The target, a flavodoxin family protein from Phascolarctobacterium succinatutens: MNNGKKILVAYFSWSGNTKAVAEEIHKQVGGDIAEIVPATPYSETYSVTVAKAKAEQAAGTRPAISTKIADFEQYDTIYLGYPNWWGNMPMPVATFIDTYKMSGKKVAPFFTHGGGGVQRCMSDLEARVQGAKFTYYLCLSGSSAKNSQGEITSWVKKTQN

The starting design, a 75-residue minibinder: SEEEYRMVDGLSEEELAEFAERLEEARRELRRRGIKRFRKIPVEELERILAEKFPGTPPAVLIAVKLQILYPPDR

Predicted structure:
Amino acid sequence: MNNGKKILVAYFSWSGNTKAVAEEIHKQVGGDIAEIVPATPYSETYSVTVAKAKAEQAAGTRPAISTKIADFEQYDTIYLGYPNWWGNMPMPVATFIDTYKMSGKKVAPFFTHGGGGVQRCMSDLEARVQGAKFTYYLCLSGSSAKNSQGEITSWVKKTQN
Amino acid sequence: SEEEYRMVDGLSEEELAEFAERLEEARRELRRRGIKRFRKIPVEELERILAEKFPGTPPAVLIAVKLQILYPPDR
Repeated sequence: MNNGKKILVAYFSWSGNTKAVAEEIHKQVGGDIAEIVPATPYSETYSVTVAKAKAEQAAGTRPAISTKIADFEQYDTIYLGYPNWWGNMPMPVATFIDTYKMSGKKVAPFFTHGGGGVQRCMSDLEARVQGAKFTYYLCLSGSSAKNSQGEITSWVKKTQN
Repeated sequence: SEEEYRMVDGLSEEELAEFAERLEEARRELRRRGIKRFRKIPVEELERILAEKFPGTPPAVLIAVKLQILYPPDR
């Protein structure tokens, strides 16, 4: 019996809000967890990071990442999470999805936001990741991330059907 | 708006450097005016403040500042 299909929780986080959500998801679903880590860290200075993020998005830049996932093909379910930056995906995540192909896999997206909600995060992800089987997404305020256990539980159950 | 985000996608590197400077100046101005919850400021009031404070700044740069004050990225 080939029961080796596995879950990966993959996330990008700048200062910890998305990380908190990813860690709670991982606690509930098991499997492996991996952070998407830019090879060059973003500035700790808010305005510098925000400007860099826009420049990367506008140029279509794929910043290098140091993240390495051994045997990515083993995973049949990917919980993929990141913050809403400028209404959309931070470009290190674009590097990740270019590197690790998700066609044929179940993908459960989760987003954190500073006030804008999901904006273009889900539609852009769908456009970039052809052939994935997307579940219903989760979108949480970053300020509530550490107090969202019940909402995460309800959502996780939807992703498991 | 979607049009505003498209305008911001067109900023040059020089304009993005100006954006970062203006964002910090705008945040200081809002604090000087006693505004504590930036995201709750009425859009028209914010637009008026930015236009008054930065009259020579390209419109797309001011739109970027507005979007980041009202809809900041998650930290």

The site had two parts. On one side, target Y46, S47, V50, A51 and K54 formed a helical face beside the loop tryptophans W85 and W86, and the binder laid its first, second and fourth helices against this surface. On the other, the binder's C-terminal tail, residues 72 to 75, reached among the target loops around W14, N84 and G114.

All structures and binding effects described here were computed, not measured. Each variant was compared with the template, meaning the best design up to that point. Substitutions always refer to the binder.

## Variant 1: D74F

In the tail, D74 hydrogen-bonded to target N17 and T112, and through its backbone to N84 and W85. Phenylalanine was predicted to be tolerated, and the template stayed. The ring lay against target N17, T112, H113 and G142, so new packing may have offset the lost hydrogen bonds.

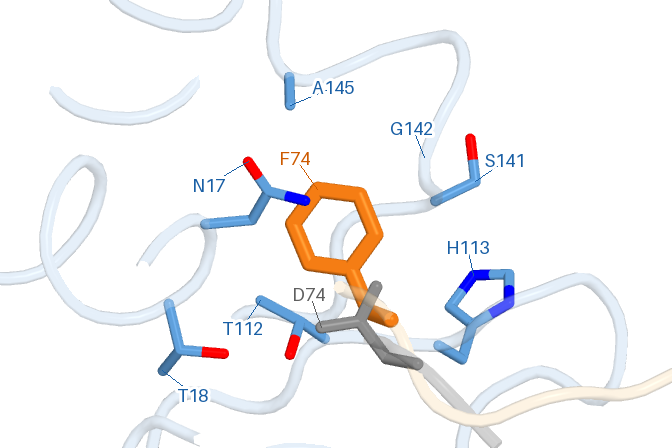
D74F, with the old side chain gray, the new one orange, and target residues including N17, T112, H113 and G142 blue. Throughout, dashed lines are the polar contacts of just the one model drawn; the description keeps to bonds found in a majority of the models.

## Variant 2: E2D, L16I, E24W

E2 formed a salt bridge with target R120, L16 touched target K54 and A55, and E24 hydrogen-bonded to target S47. The set was predicted to be tolerated but was not kept. I16 still reached the target helix, while D2 and W24 only grazed their partners, suggesting that neither polar contact was essential.

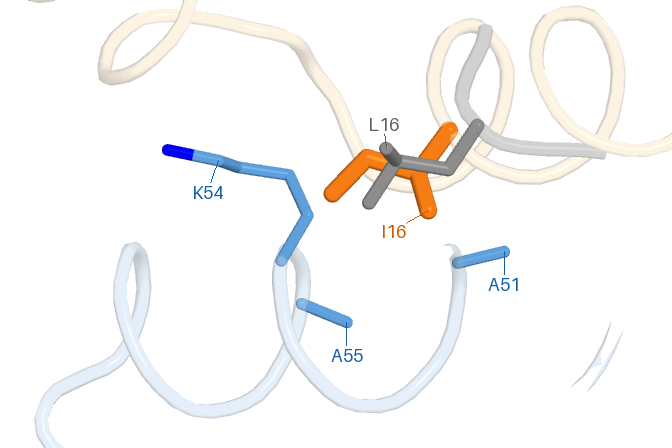
L16I beside target A51, K54 and A55.

## Variant 3: P72A, R75K

In the tail, P72 rested on target G114, while R75 lay against target W14 and Y46. The predicted effect was neutral, leaving the template unchanged. A72 made a backbone hydrogen bond to target G114. K75 lost target Y46 but kept W14 and the backbone bonds to S15, which probably mattered more.

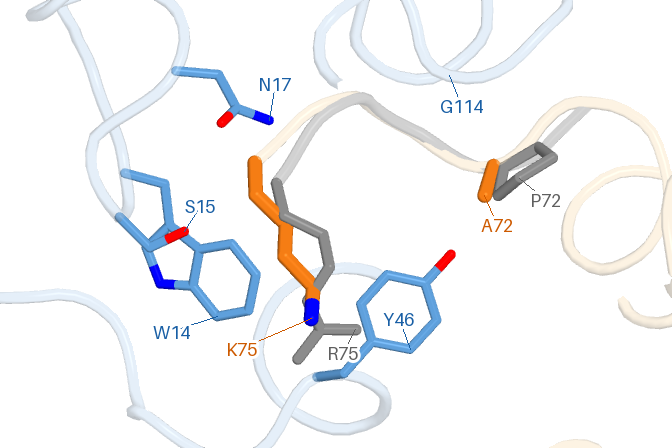
P72A and R75K with target W14, S15, Y46 and G114.

## Variant 4: A20D

A20, on the second helix, touched target S47. Aspartate was predicted to be tolerated, without displacing the template. It merely brushed target A51. Binder V8 and F19 lost some packing while binder D9 gained a salt bridge to target R120, and these shifts may have cancelled out.

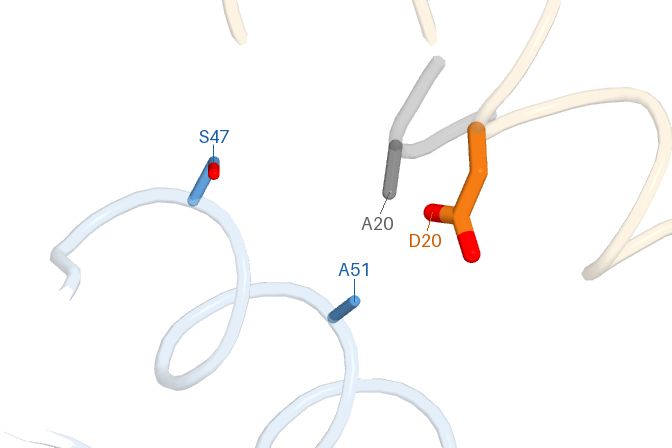
A20D near target S47 and A51.

## Variant 5: V8Y

On the first helix, V8 sat against target K54 and W86. Tyrosine was predicted to be damaging and was dropped. The complex could not be modelled reliably, so contacts offered no explanation, though a long aromatic side chain may not fit where valine did.

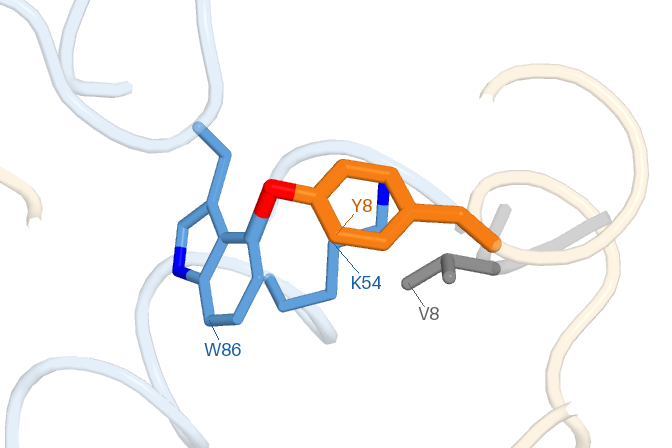
V8Y with target K54 and W86.

## Variant 6: Y5F

Y5, a turn earlier, leaned on target W86 and hydrogen-bonded to Q119. Removing its hydroxyl was predicted to be tolerated, and the template kept tyrosine. F5 held the contact with target W86 without the hydrogen bond, implying that the ring did most of the work.

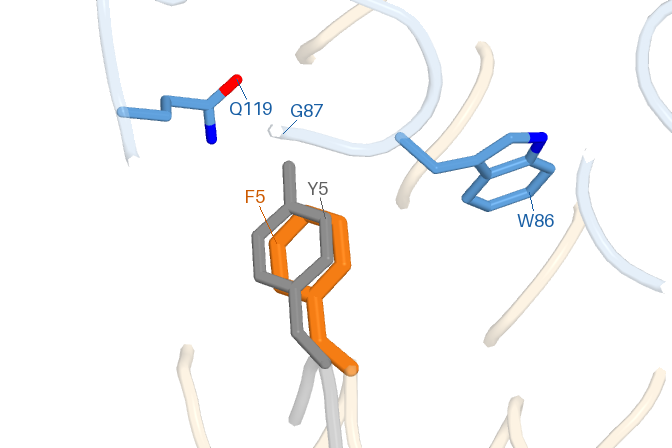
Y5F beside target W86, G87 and Q119.

## Variant 7: Q68D, D74M

Q68, on the fourth helix, covered target V50 and W86, while D74 tied the tail to target N17, N84 and T112. Together the substitutions were predicted to be damaging and were discarded. D68 turned to target Y46, and M74 moved over to target T49, V50 and W85. A displaced tail or a charge beside the hydrophobic patch could have been responsible.

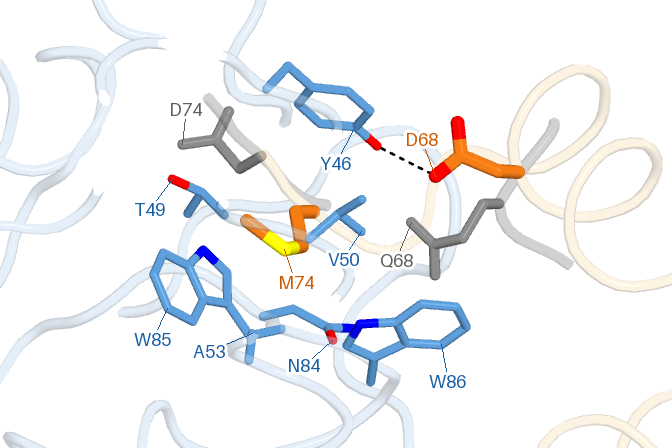
Q68D and D74M with target Y46, T49, V50, W85 and W86.

## Variant 8: R75Q

The terminal R75 touched target W14 and Y46, with its backbone bonded to S15. Glutamine was predicted to be advantageous, and this variant became the template. Q75 kept the target W14 and S15 contacts and lost Y46, much as lysine had, so the contacts did not explain the gain. One possibility is that this loop prefers a neighbor without a positive side chain.

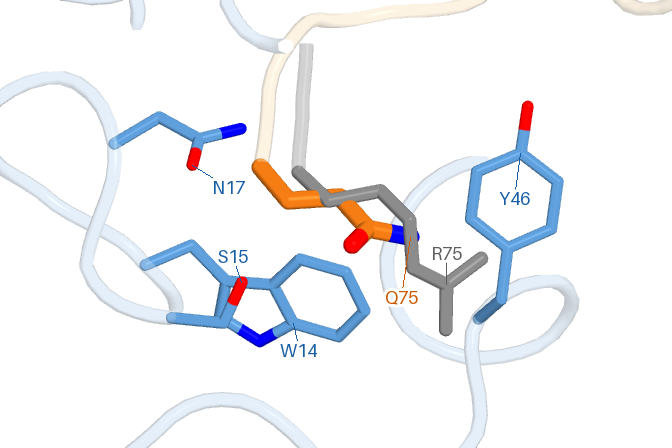
R75Q among target W14, S15, N17 and Y46.

## Variant 9: F19W

From the second helix, F19 contacted target V50, A51 and W86. Tryptophan was predicted to be severely damaging and was rejected. No dependable binding arrangement emerged. The larger indole probably overfilled a confined space in the middle of the interface.

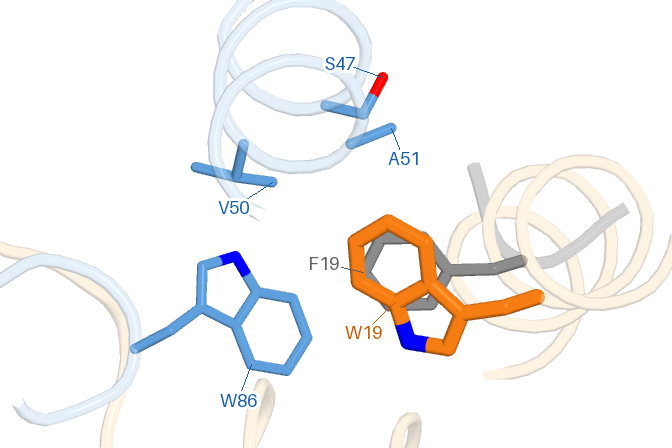
F19W with target S47, V50, A51 and W86.

## Variant 10: A20V, A64V

These helical alanines touched target S47 and W86, respectively. The pair was predicted to be damaging, so both alanines stayed. The valines kept the same partners, but binder V8, L23 and E24 each lost packing. Branched side chains may have nudged the helices out of position, although neither substitution was tested alone.

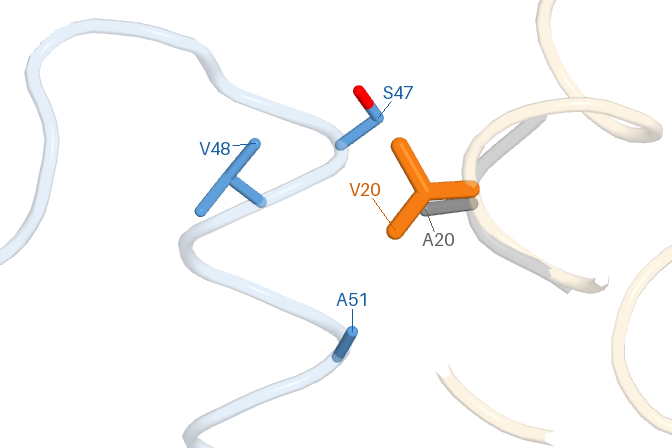
A20V near target S47, V48 and A51.

## Variant 11: L70V, D74G

L70, on the fourth helix, only skimmed target G115. In the current template, D74 lay against target N17, P83, T112 and H113, hydrogen-bonding to N17 and T112. The combination was predicted to be advantageous, and both substitutions were carried forward.

V70 had no lasting target contact. G74 recovered the backbone hydrogen bonds to target N84 and W85 seen in the starting design, and binder Q75 gained one to target S13. Glycine's conformational freedom plausibly let the tail settle into the loops, though V70 may also have contributed.

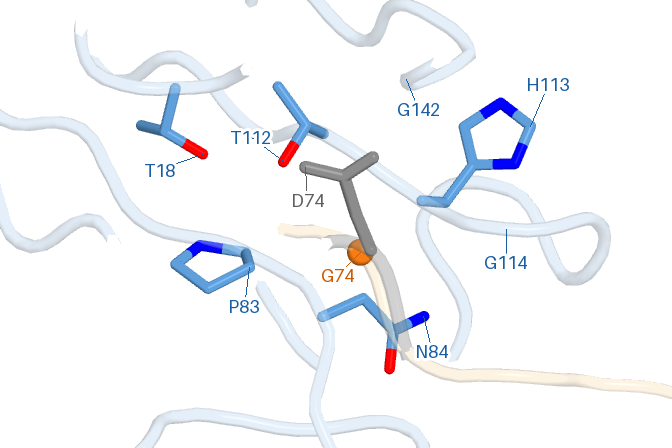
D74G with target P83, N84, T112 and H113.

## Variant 12: D9E, L16I, G74A

D9 formed a salt bridge with target K54, L16 touched target K54 and A55, and G74 made backbone bonds to target N84 and W85. This set was predicted to be damaging and was not adopted. E9 lost the bridge, and A74 exchanged the backbone bonds for packing against target P83, T112 and H113. Either loss seemed a likelier cause than L16I, which had appeared in a tolerated variant.

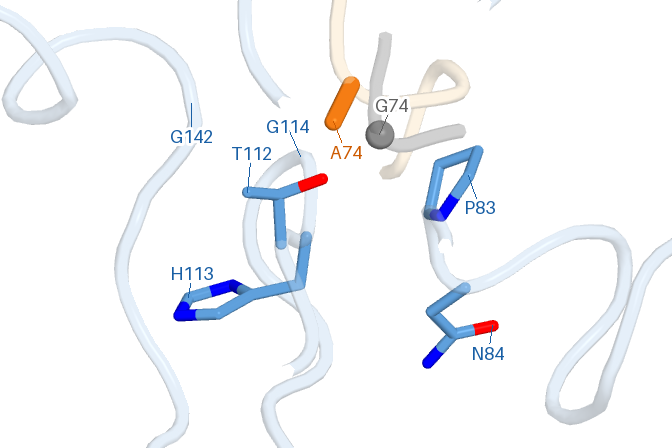
G74A beside target P83, N84, T112 and H113.

## Variant 13: Y5F, D9W, R39L

Y5 engaged target W86 and Q119, D9 paired with target K54, and the loop residue R39 hydrogen-bonded to the backbone of target G114. The three changes were predicted to be severely damaging, and the template stood. W9 shifted to target Q57 and A58, L39 scarcely reached the target, and binder V8 lost its packing. Since Y5F alone had been tolerated, replacing the salt bridge with a bulky ring was a plausible cause, though not an isolated one.

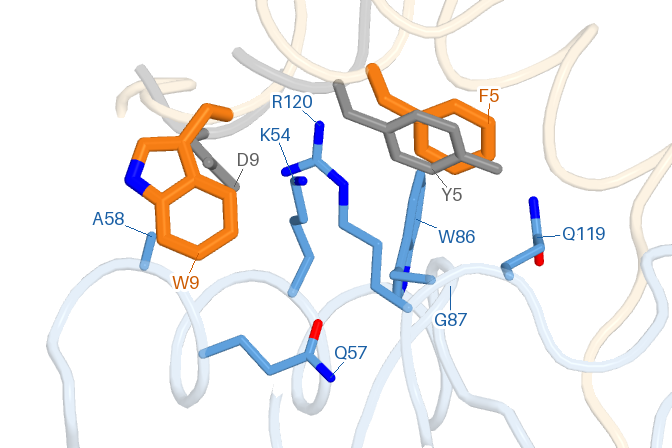
Y5F and D9W with target K54, Q57, A58, W86 and Q119.

## Variant 14: V8I

V8 still lay against target K54 and W86. Isoleucine was predicted to be tolerated, with no gain to carry forward. It kept both contacts, so the position apparently had room for one more carbon, if not for a tyrosine ring.

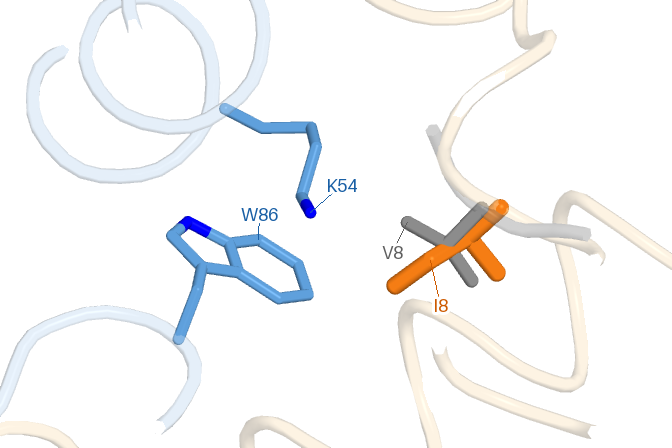
V8I beside target K54 and W86.

## Variant 15: R39E, P72S

Both R39 and P72 hydrogen-bonded to the backbone of target G114, and the proline also rested against it. Replacing them was predicted to be damaging, and neither change was kept. S72 made two hydrogen bonds to that glycine but lost the packing, while E39 disengaged. The charge reversal or a more mobile tail could have accounted for the cost.

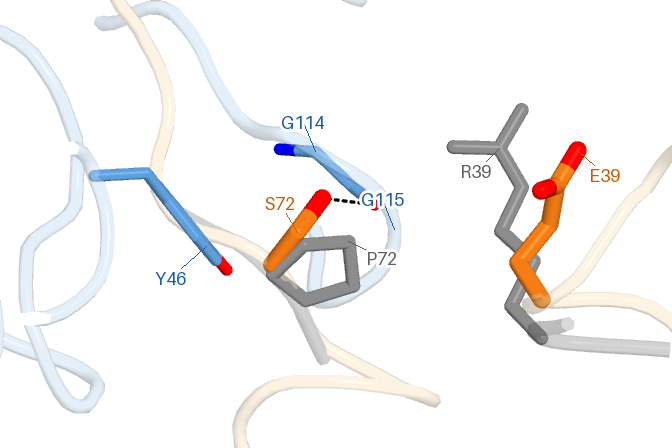
R39E and P72S with target Y46, G114 and G115.

## Variant 16: F19L, T57S, P73L

F19 touched target V50, A51 and W86, T57 sat in a loop without a regular target partner, and P73 contacted target Y46, V50 and W85. The variant was predicted to be advantageous and became the template.

L73 kept the proline's partners, added target T49 and W86, and made a backbone hydrogen bond to target Y46. L19 retained only target W86, S57 stayed out of contact, and binder L23 gained target V50. Fuller coverage of the aromatic patch by L73 was an attractive explanation, but the three substitutions were not separated.

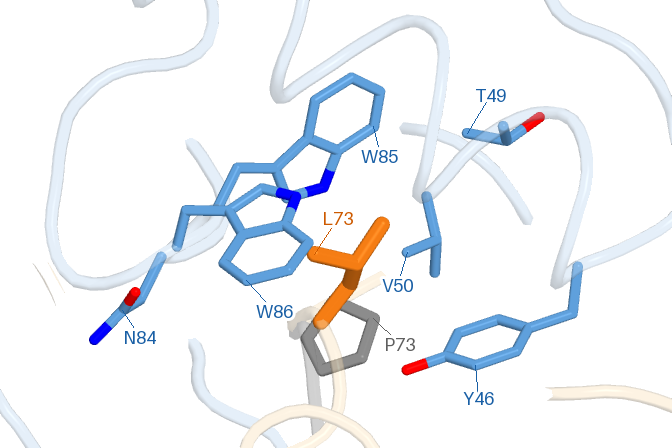
P73L among target Y46, T49, V50, W85 and W86.

## Variant 17: D9Y

On the first helix, D9 still formed its salt bridge with target K54. Tyrosine was predicted to be severely damaging, so aspartate remained. The binder could no longer be placed with confidence. Taken with the glutamate and tryptophan variants, this suggested a need for a short acidic side chain opposite the lysine.

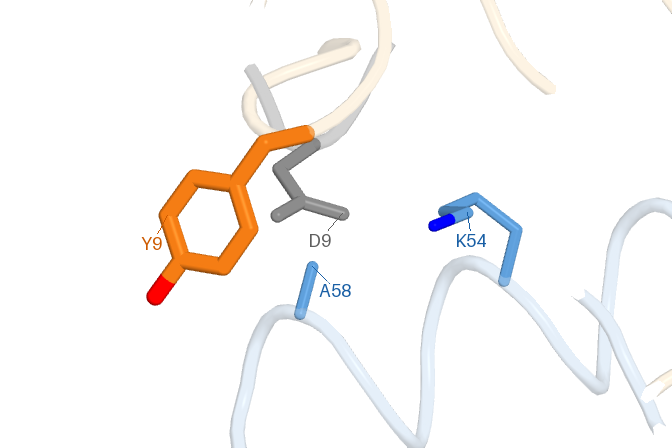
D9Y laid onto the earlier design's pose, with target K54 and A58.

## Variant 18: R39S, Q68A

By now R39 made only glancing contact with target G114 and G115. Q68 hydrogen-bonded to target Y46 and covered V50 and W86. Shortening both was predicted to be advantageous, and both substitutions entered the template.

S39 had no persistent target contact. A68 kept the hydrophobic packing and bonded to target Y46 through its backbone. Binder L19, R27 and Q75 gained contacts with target A51, Y46 and N17, respectively, while some contacts with target S47 were lost. The smaller residues may have allowed a closer fit, though their individual shares were unknown.

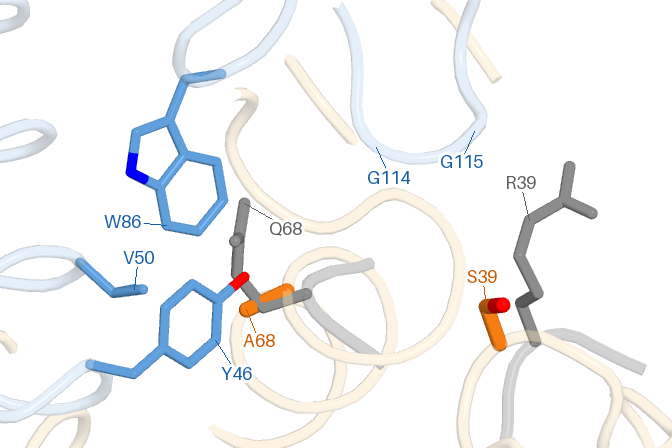
R39S and Q68A with target Y46, V50, W86, G114 and G115.

## Variant 19: Y5L, V8L, L67A

All three original residues lay against target W86, and Y5 also hydrogen-bonded to target Q119. The changes were predicted to be damaging and were set aside. L5 and L8 still reached the tryptophan, but A67 hardly did, and binder A68 lost target V50. The hydrophobic enclosure around target W86 had probably loosened.

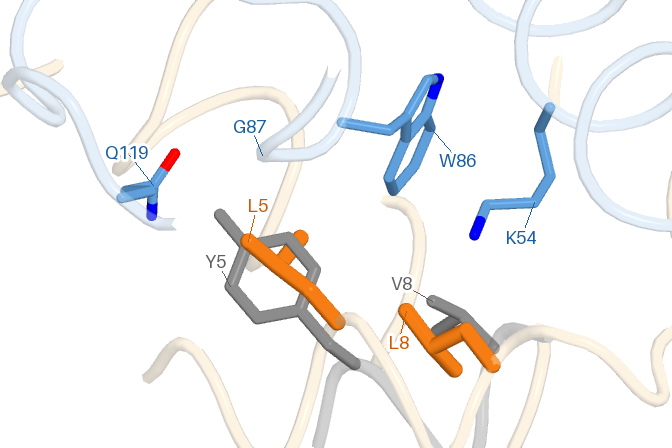
Y5L and V8L beside target K54, W86, G87 and Q119.

## The resulting design

Variant 18 was the best overall and was predicted to be far better than the start. It carried F19L, R39S, T57S, Q68A, L70V, P73L, D74G and R75Q, and its interface was modelled with confidence.

Its sequence: SEEEYRMVDGLSEEELAELAERLEEARRELRRRGIKRFSKIPVEELERILAEKFPGSPPAVLIAVKLAIVYPLGQ

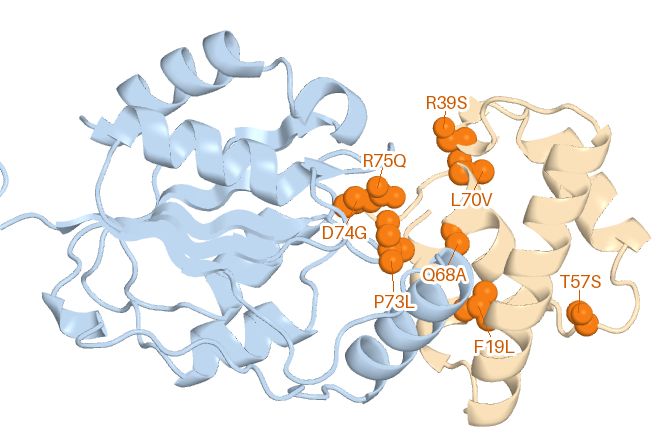
The whole final complex, with the target pale blue, the binder pale orange, and side chains that differ from the start as orange spheres.

## What this target wants

The predictions favored a closely fitted hydrophobic surface around target W86 and V50. On the binder, that meant an aromatic ring at 5, valine or isoleucine at 8, leucines at 19 and 67, and alanine at 68, with L73 spreading across target Y46, W85 and W86. At the edge of this patch, they favored aspartate at 9 facing target K54. The polar contacts of binder residues 2 and 24 appeared more dispensable.

In the tail, the favored design relied largely on backbone hydrogen bonds, with glycine at 74 against target N84 and W85 and a neutral glutamine at 75 along target S13 to N17. Of the retained substitutions, only R75Q was tested alone, so the others were supported as combinations.

The predictions argued most clearly against tyrosine at binder positions 8 and 9 and tryptophan at 19. More tentatively, because the changes came in groups, they disfavored acidic residues at 39 and 68, valines at 20 and 64, trimming L67, and replacing G74 with alanine.